Target, a protease-like protein from Bacillaceae, possibly one domain of a larger protein: MKKPELLVTPQSLEHIKALLEAGADAFVIGEQQFGLRLAGEFSVDEVEEATKLIHAAGKKVYVAVNALFHNEKLEALADYLKDMQRIGVDRLIYGRPSSINYSS
Starting binder, a nanobody: EVQLVESGGGLVQAGGSLRLSCAASGSIFNIFLAGWYRQAPGKQRVVVASINSGGVTEYSNSVKGRFTISRDNAKNTVYLQMNSLKPEDTAVYYCWLFTEPAGEYWGQGTQVTVSS

Folding the sequences together gives this model.
């Protein structure tokens, strides 16, 4: 029987540690200028730290990229996406996964 | 590896239309974000249109209402329909794709020239 993925939106690196202990499976993080409905603001360096911590626990990191763009942001977005790829986040998403099964 | 093949550029009179195509080949199956940039002589390269994997589009103010970006996922192709062309639209147009997991790709550029 397949258990639903527990997907969370952490507020900080310290919150990630608590959520890992609580059994979270995947974490949606990133800079709020590029991602809607993020609970916290994670700089590129903080995404990198978070990814190391989460991957050490065998869990997944998703980076949300779903804020509206203007020309002024698109070059910054390209650099940001290259950084996420370098860091090795598990997925880039334009929103929450459509099939949310369970979240407690 | 992924290669981008751009086509559809050329010379057109003001008021005319062109359709640019950017076909991706190779092992690309998940275009997360696609866009068209242009660079006019002596100017910086700027983005004119983008489309994400959910189909949400954005346009620069200078082309809004005249240009339409679209994508055909079955063909791994991104299009730019350019209507009501103006001499100010004269530029080299570049296709840009960001894919998972492979990353960023640029086309070689295609010249669009709009004569008065």
């Amino acid at each position: 029987m397949k258990k639903p993925e527990l997907l969370v939106t952490p507020q900080s690196l310290e919150h990630i540690k608590a959520l890992l202990e609580a059994g979270a499976d995947a974490f949606v993080i990133g800079e709020q200028q590029f991602g809607l409905r993020l609970a916290g603001e994670f700089s590129v360096d903080e995404v990198e730290e978070a990814t190391k911590l989460i991957h050490a626990a065998g869990k997944k990191v998703y980076v949300a990229v779903n804020a509206l763009f203007h020309n002024e942001k698109l070059e910054a977005l390209a650099d940001y996406l290259k950084d996420m790829q370098r860091i090795g986040v598990d997925r880039l998403i334009y929103g929450r996964p459509s099939s949310i099964n369970y979240s407690s | 590896e992924v290669q981008l093949v751009e086509s559809g550029g050329g010379l057109v009179q003001a008021g005319g239309s062109l359709r640019l195509s950017c076909a991706a080949s190779g092992s690309i199956f998940n275009i997360f974000l696609a866009g068209w940039y242009r660079q006019a002589p002596g100017k910086q390269r700027v983005v004119v249109a983008s489309i994400n994997s959910g189909g949400v589009t954005e346009y620069s103010n200078s082309v809004k209402g005249r240009f339409t970006i679209s994508r055909d996922n079955a063909k791994n192709t991104v299009y730019l329909q350019m209507n009501s062309l103006k001499p100010e639209d004269t530029a080299v147009y570049y296709c840009w794709l960001f894919t998972e997991p492979a990353g960023e790709y640029w086309g070689q550029g295609t010249q669009v020239t709009v004569s008065s």

The site on the target is a helix running from Asn71 to Gln85, flanked by a strand, Arg91 to Ile93, and nearby loops. Leucines and an alanine make much of it greasy, while Lys82 and Arg91 add positive charge. Binder residues are numbered sequentially along the chain, not by an antibody scheme. In the starting model, the binder's Phe32 and Leu33 (CDR1) sit against Val65, Leu92, Ile93 and Leu77; framework Val47 meets Asn71 and Leu74. From CDR3, Trp96 covers Ala78, Phe98 lies over Leu81, Lys82 and Leu92, Glu100 reaches Leu92, Ala102 hydrogen-bonds through its backbone to Gln85, and Glu104 forms a salt bridge with Lys82. The structures and the effects on binding described here are all computed estimates from a prediction model, sensible perhaps, but not measurements.

The first round makes the CDR3 mutation Gly103Phe. The mutant is expected to be a weaker binder, so the starting design remains the working design. Gly103 only grazes the target's Gln85, and the model finds no dependable placement for the phenylalanine. A likely reason is size: a large aromatic ring replaces a residue with no side chain, beside a polar neighbor.

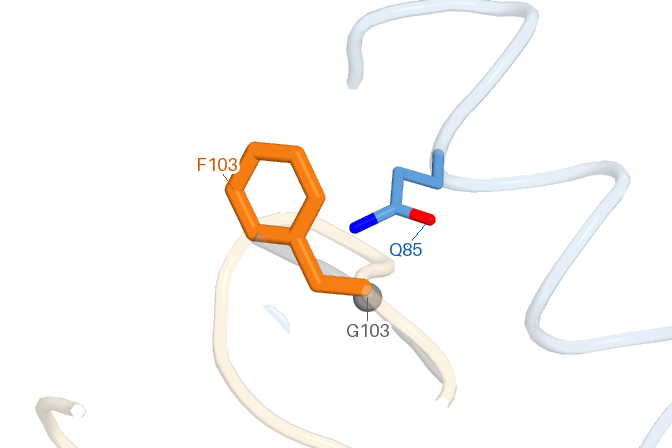
Gly103Phe on the binder, drawn near the target's Gln85, with the old side chain in gray, the new one in orange and target residues in blue. Each close-up shows one of several predicted models, with close polar atoms joined by dashes; a bond that most other predictions lack is treated as absent in the text.

The next round pairs Gly54Ser in CDR2 with Phe98Ser in CDR3. Together they are expected to give a weaker binder, and the working design stays put. Gly54 has only a slight touch on Tyr94, whereas Phe98 covers Leu81, Lys82 and Leu92. Neither serine is placed reliably. Swapping a large greasy ring for a small polar group probably costs contact with the leucines, though the pair cannot be separated here.

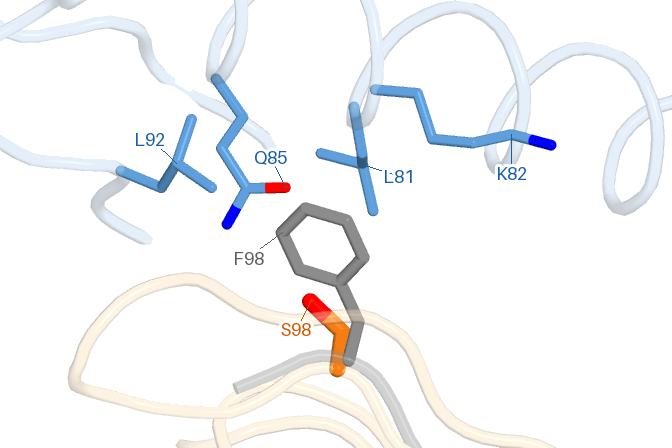
Phe98Ser on the binder, with the target's Leu81, Lys82, Gln85 and Leu92.

Ala102Pro, in CDR3, comes next. It is expected to bind about as well as its parent, and it is not carried forward. Ala102 holds Gln85 through a backbone hydrogen bond; the proline's own contacts cannot be read with confidence. Proline is bulkier and stiffer than alanine, so added surface may offset a lost hydrogen bond, but that is a guess.

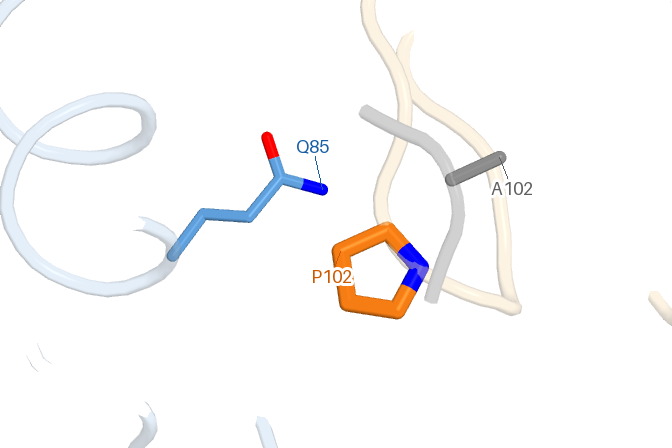
Ala102Pro on the binder, beside the target's Gln85.

Phe98Met then tests the same position as the earlier serine, this time alone. It is expected to be a weaker binder, and the working design is unchanged. The phenylalanine lies over Leu81, Lys82 and Leu92, while the methionine has no trustworthy position. Since methionine is also greasy, the aromatic ring itself may matter here, not just its oiliness.

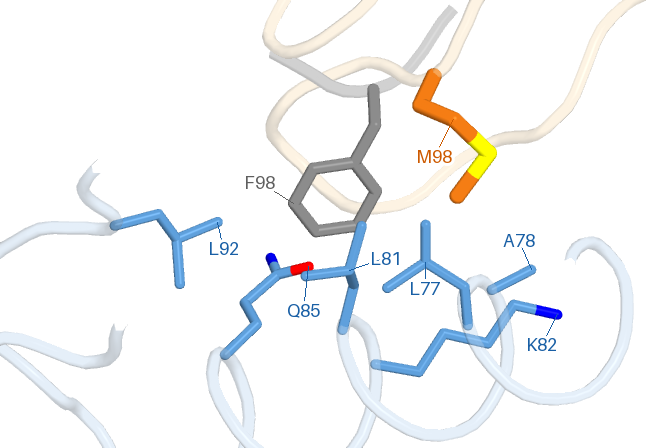
Phe98Met on the binder, with the target's Leu77, Ala78, Leu81, Lys82, Gln85 and Leu92.

Glu100Asp shortens an acidic CDR3 side chain while keeping its charge. This mutant is expected to be a stronger binder and becomes the working design. Glu100 touches Leu92 and hydrogen-bonds to its backbone; Asp100 keeps both and adds a salt bridge with Arg91. Elsewhere, Glu58 gains a hydrogen bond to His70, Trp96 reaches Leu74 and Ala102 reaches Leu92. The shorter acid may simply fit better beside the positive arginine.

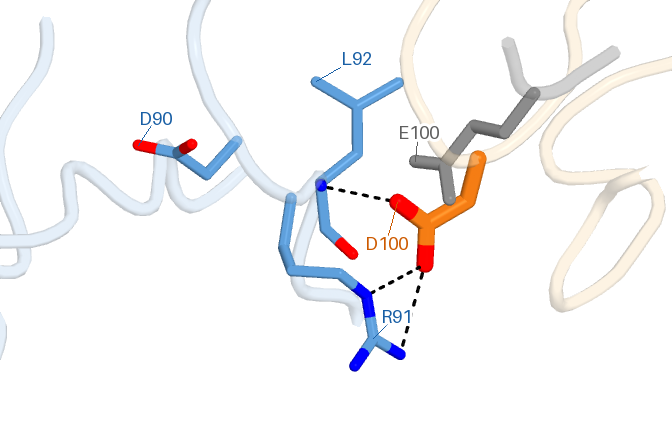
Glu100Asp on the binder, with the target's Asp90, Arg91 and Leu92.

On that new background, Phe98Leu and Gly103Ile are made together. The double mutant is expected to be a much weaker binder and is dropped. Phe98 now rests on Ala78, Leu81 and Lys82, and Gly103 still only brushes Gln85; neither replacement settles into a reliable position. Leucine keeps the greasiness but loses the ring, which may hurt, although the isoleucine could share the blame.

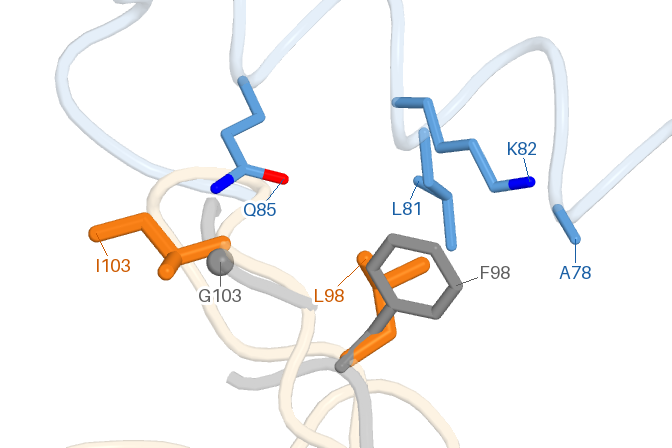
Phe98Leu and Gly103Ile on the binder, with the target's Ala78, Leu81, Lys82 and Gln85.

Three mutations follow at once: Gly54Val in CDR2, with Ala102Pro and Gly103Glu in CDR3. The triple mutant is expected to be a stronger binder, and all three are carried forward. Val54 now rests against Tyr94. Pro102 touches Met84, Gln85, Val89 and Leu92, where Ala102 reached only Gln85 and Leu92. Glu103, like the glycine, merely grazes Gln85. Pro101 gains Asp90, while Phe29 loses Arg91 and Glu58 loses His70 and Asn71. Extra nonpolar surface at 54 and 102 may outweigh those losses, but the gain belongs to the set.

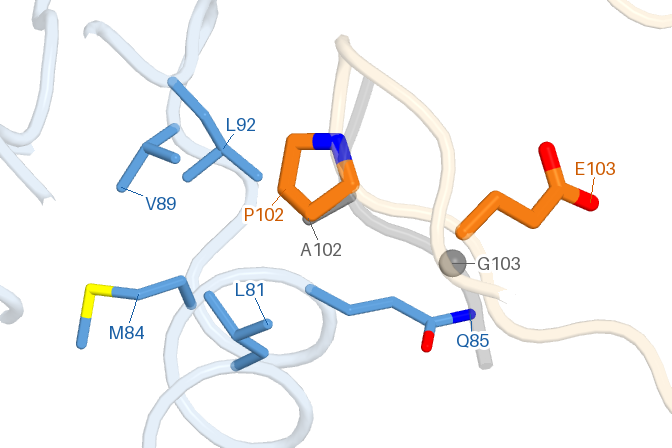
Ala102Pro and Gly103Glu on the binder, with the target's Leu81, Met84, Gln85, Val89 and Leu92.

Leu33Glu, Glu103Trp and Glu104Asp are tried together next. This combination is expected to be a far weaker binder, so the working design stands. Leu33 nestles against Phe69 and Leu77, and Glu104 touches Lys82 while its backbone hydrogen-bonds to Gln85. None of the three new side chains has a confident location. Placing a negative charge where leucine met greasy residues is a plausible cause, though not an isolated one.

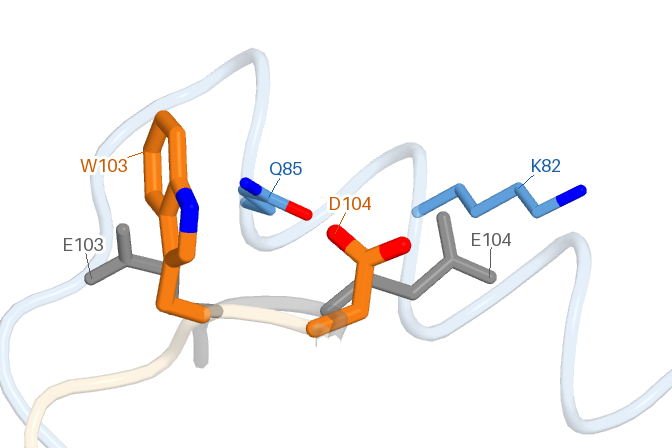
Glu104Asp and Glu103Trp on the binder, with the target's Lys82 and Gln85.

Phe98Thr is combined with Asp100Glu, which restores the original acid. Much weaker binding is expected, and neither change is kept. Phe98 covers Leu81 and Lys82; Asp100 touches Arg91 and Leu92 and hydrogen-bonds to the Leu92 backbone. The model is unsure where either replacement goes. Threonine is smaller and more polar than phenylalanine, a poor match for Leu81, but this pair does not show how the harm divides.

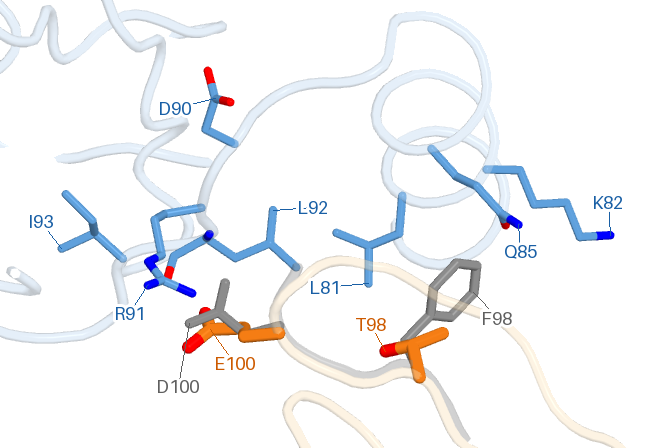
Asp100Glu and Phe98Thr on the binder, with the target's Leu81, Lys82, Gln85, Asp90, Arg91, Leu92 and Ile93.

Phe32Ile in CDR1 joins Ser50Asp in CDR2. The result is expected to be a far weaker binder, leaving the working design as it was. Phe32 spans Val65, Leu92 and Tyr94, and Ser50 sits on Leu74; both new side chains lack a dependable pose. Isoleucine has no aromatic ring, and aspartate sets a charge near a leucine. Either could be responsible.

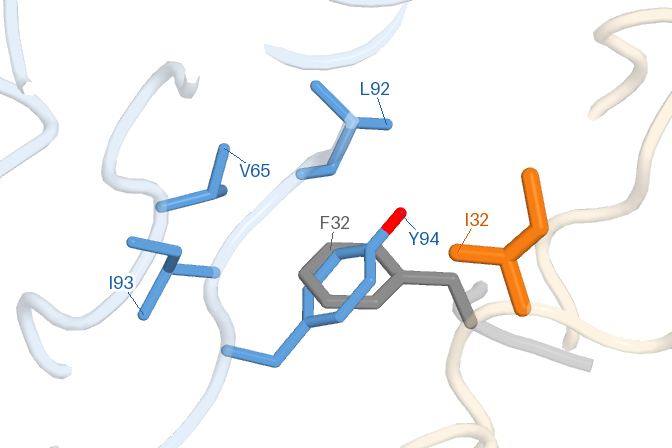
Phe32Ile on the binder, with the target's Val65, Leu92, Ile93 and Tyr94.

Phe32Ser is then paired with Asp100Glu. The pair is expected to bind much more weakly and is set aside. Ser32 keeps Tyr94 but loses Val65 and Leu92. Glu100, by contrast, holds its Arg91 and Leu92 contacts and gains a salt bridge with Arg91. Leu33 picks up Tyr94, while Pro101 loses Asp90 and Pro102 loses Met84. The small polar serine probably fills the greasy site poorly, but the glutamate may contribute too.

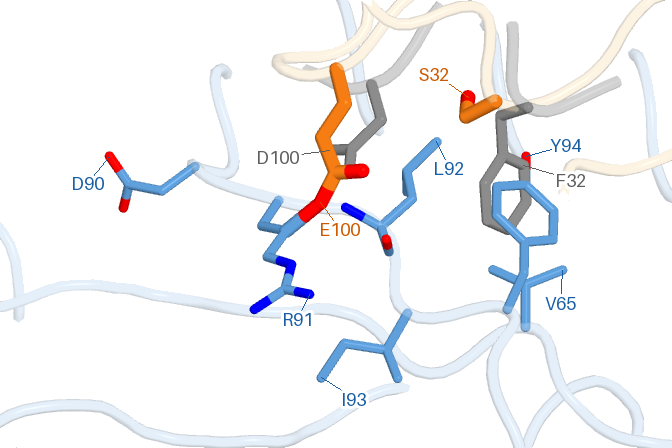
Asp100Glu and Phe32Ser on the binder, with the target's Val65, Asp90, Arg91, Leu92, Ile93 and Tyr94.

Asp100Glu now stands alone. By itself it is expected to make a much weaker binder, and Asp100 stays. Glu100 forms a salt bridge with Arg91 but gives up both its touch on Leu92 and the hydrogen bond to that residue's backbone. Pro101 also leaves Asp90, although Glu104 gains a salt bridge with Lys82. The charge is the same, so the longer side chain is the likely problem.

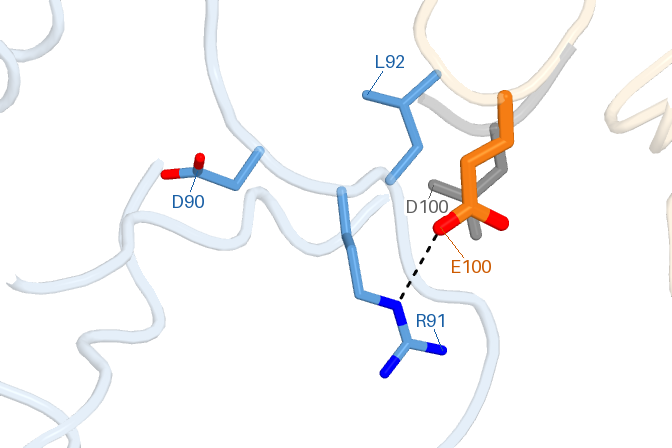
Asp100Glu on the binder, with the target's Asp90, Arg91 and Leu92.

Leu33Asn, Glu58Lys and Glu103Met form the next set. It is expected to be a far weaker binder, and nothing carries over. Leu33 contacts Phe69 and Leu77, Glu58 contacts Phe69, and Glu103 skims Gln85; no replacement is confidently placed. Polar asparagine suits the greasy Leu33 site poorly, but the three effects remain tangled.

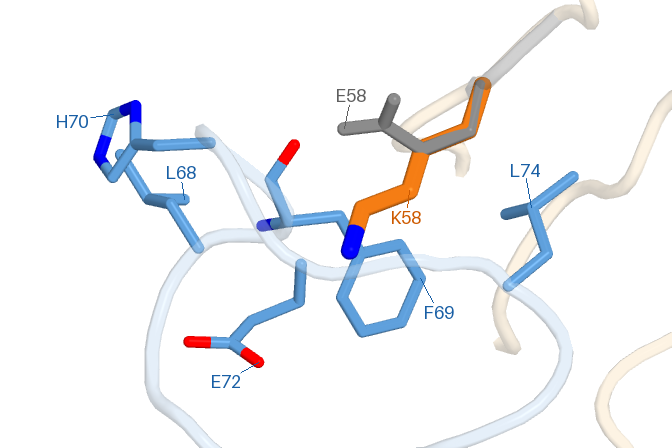
Glu58Lys on the binder, with the target's Leu68, Phe69, His70, Glu72 and Leu74.

Leu33Lys changes that CDR1 position alone. It is expected to be a much weaker binder, and Leu33 is retained. The leucine's contacts with Phe69 and Leu77 give way to a lysine the model cannot place with confidence. A positive charge is probably costly among such nonpolar neighbors.

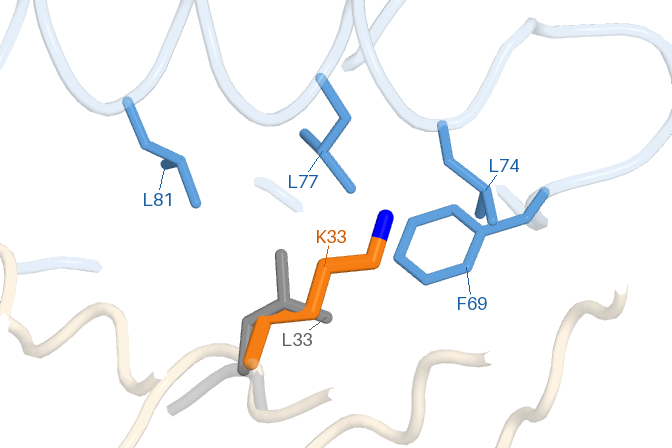
Leu33Lys on the binder, with the target's Phe69, Leu74, Leu77 and Leu81.

Phe32Glu, Ser53Asn and Val56Trp arrive together. Expected binding is far weaker, and the working design does not move. Phe32 touches Val65, Leu92 and Tyr94; Ser53 only skims Tyr94, and Val56 has no steady contact at all. None of the new side chains is reliably positioned. Exchanging the ring at 32 for a charged group is the most suspicious change, though unproven in this mixture.

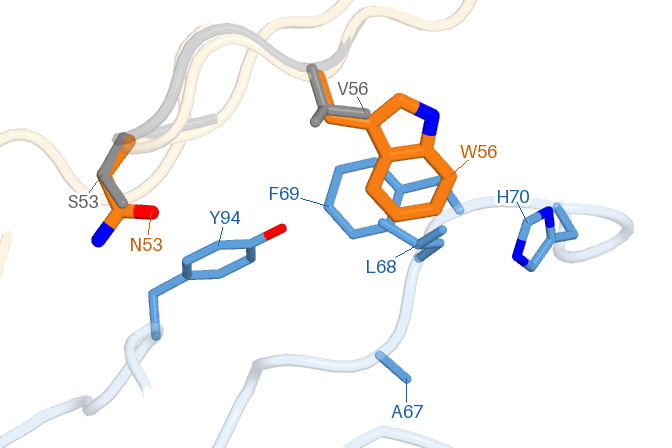
Val56Trp and Ser53Asn on the binder, with the target's Ala67, Leu68, Phe69, His70 and Tyr94.

Pro102Met is a single CDR3 mutation. It is expected to be a much weaker binder, so the proline stays. Met102 keeps Met84, Gln85, Val89 and Leu92, and even adds a backbone hydrogen bond to Gln85. Phe32, Val47 and Phe98 gain contacts as well, but Asp100 loses its hold on Arg91 and Leu92. Methionine is more flexible than proline, which may leave the loop less well held.

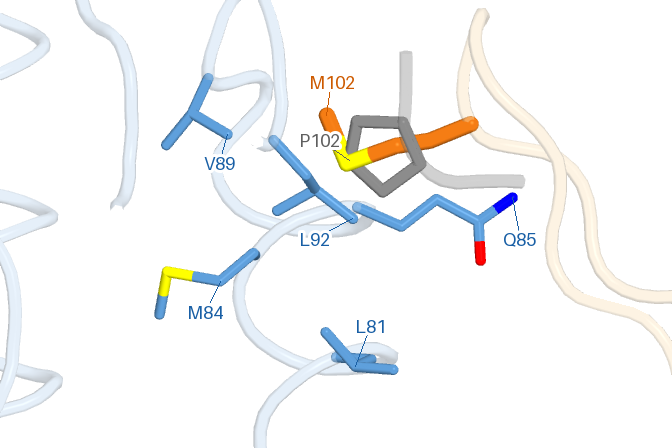
Pro102Met on the binder, with the target's Leu81, Met84, Gln85, Val89 and Leu92.

Leu33Ser, Asn52Thr and Phe98Leu are combined next. The triple mutant is expected to be a far weaker binder and is discarded. The whole pose shifts: Ser33 only grazes Leu74, Thr52 loses Tyr94, and Leu98 rests on Leu77, Ala78 and Leu81. Phe32 moves onto Leu81, and Asp100 loses Arg91 and its hydrogen bond to the Leu92 backbone. Two greasy anchors become smaller at once, which may loosen the original fit.

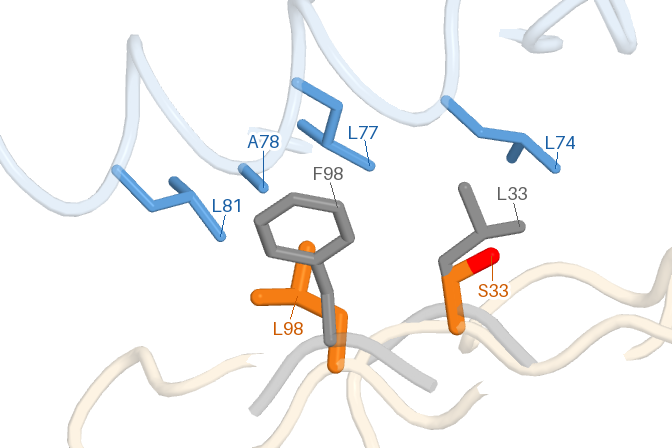
Phe98Leu and Leu33Ser on the binder, with the target's Leu74, Leu77, Ala78 and Leu81.

Phe29Ser in CDR1 is paired with Pro101Gly in CDR3. The pair is expected to be a stronger binder, and both mutations enter the working design. Position 29 has no steady contact before or after, and Gly101 only skims Val89 and Asp90, where Pro101 rested on Asp90. Asp100 loses its side-chain contacts with Leu92, yet Leu33 gains Leu74, Val47 gains Asn71 and Glu58 gains a hydrogen bond to His70. Glycine's flexibility may help the loop settle, but the contacts do not settle which mutation matters.

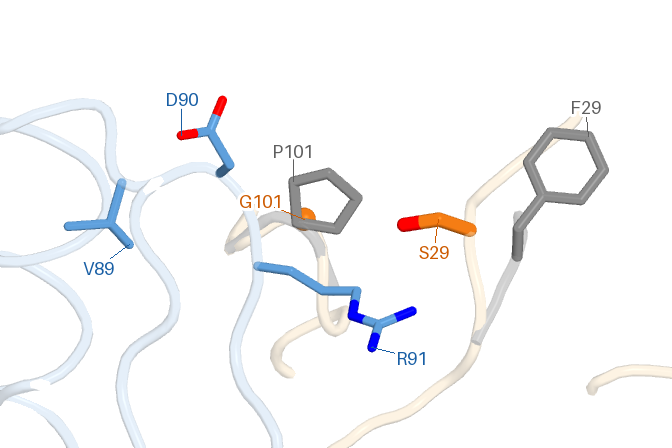
Pro101Gly and Phe29Ser on the binder, with the target's Val89, Asp90 and Arg91.

The best design therefore carries Phe29Ser, Gly54Val, Glu100Asp, Pro101Gly, Ala102Pro and Gly103Glu. It is expected to be a much stronger binder than the starting design, with moderate confidence in its modelled interface.

Final binder: EVQLVESGGGLVQAGGSLRLSCAASGSISNIFLAGWYRQAPGKQRVVVASINSVGVTEYSNSVKGRFTISRDNAKNTVYLQMNSLKPEDTAVYYCWLFTDGPEEYWGQGTQVTVSS

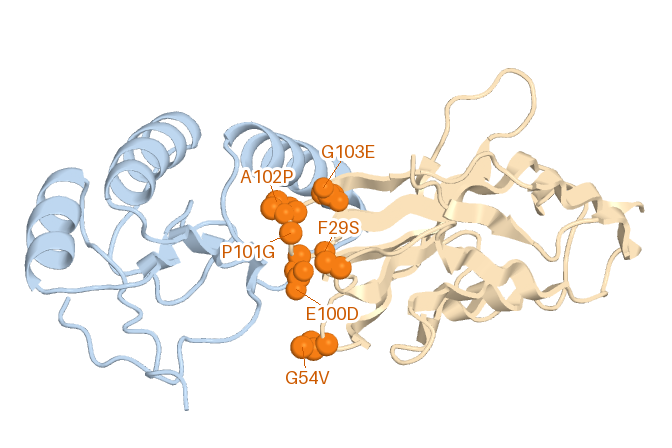
The whole final complex, with the target in pale blue, the binder in pale orange and the side chains that differ from the start as orange spheres.

What this target wants, as the predictions see it, is a greasy core with acids at its charged edge. Position 33 favors leucine against Leu74 and Leu77: lysine alone is predicted to be costly, and glutamate, asparagine and serine appear only in failing sets. Position 98 favors phenylalanine over Leu81 and Lys82; methionine alone is predicted to be worse, and leucine, serine and threonine fare no better in combinations. Phenylalanine also looks best at 32, near Val65, Leu92, Ile93 and Tyr94, though its replacements were never tested alone. Position 100 favors aspartate by Arg91 and Leu92, with glutamate predicted to be weaker in both single comparisons. Proline suits 102 in the improved background, but made no clear difference in the starting one. Valine at 54, glutamate at 103, and serine at 29 with glycine at 101 came in successful sets, so their separate worth is unknown. Val47 and Trp96 add greasy contacts, and Glu104 sits by Lys82; the first two were never varied, and the third only within a failing set. The predictions advise against putting charge or small polar groups into the greasy core, lengthening the acid at 100, or trading the ring at 98 for a flexible chain.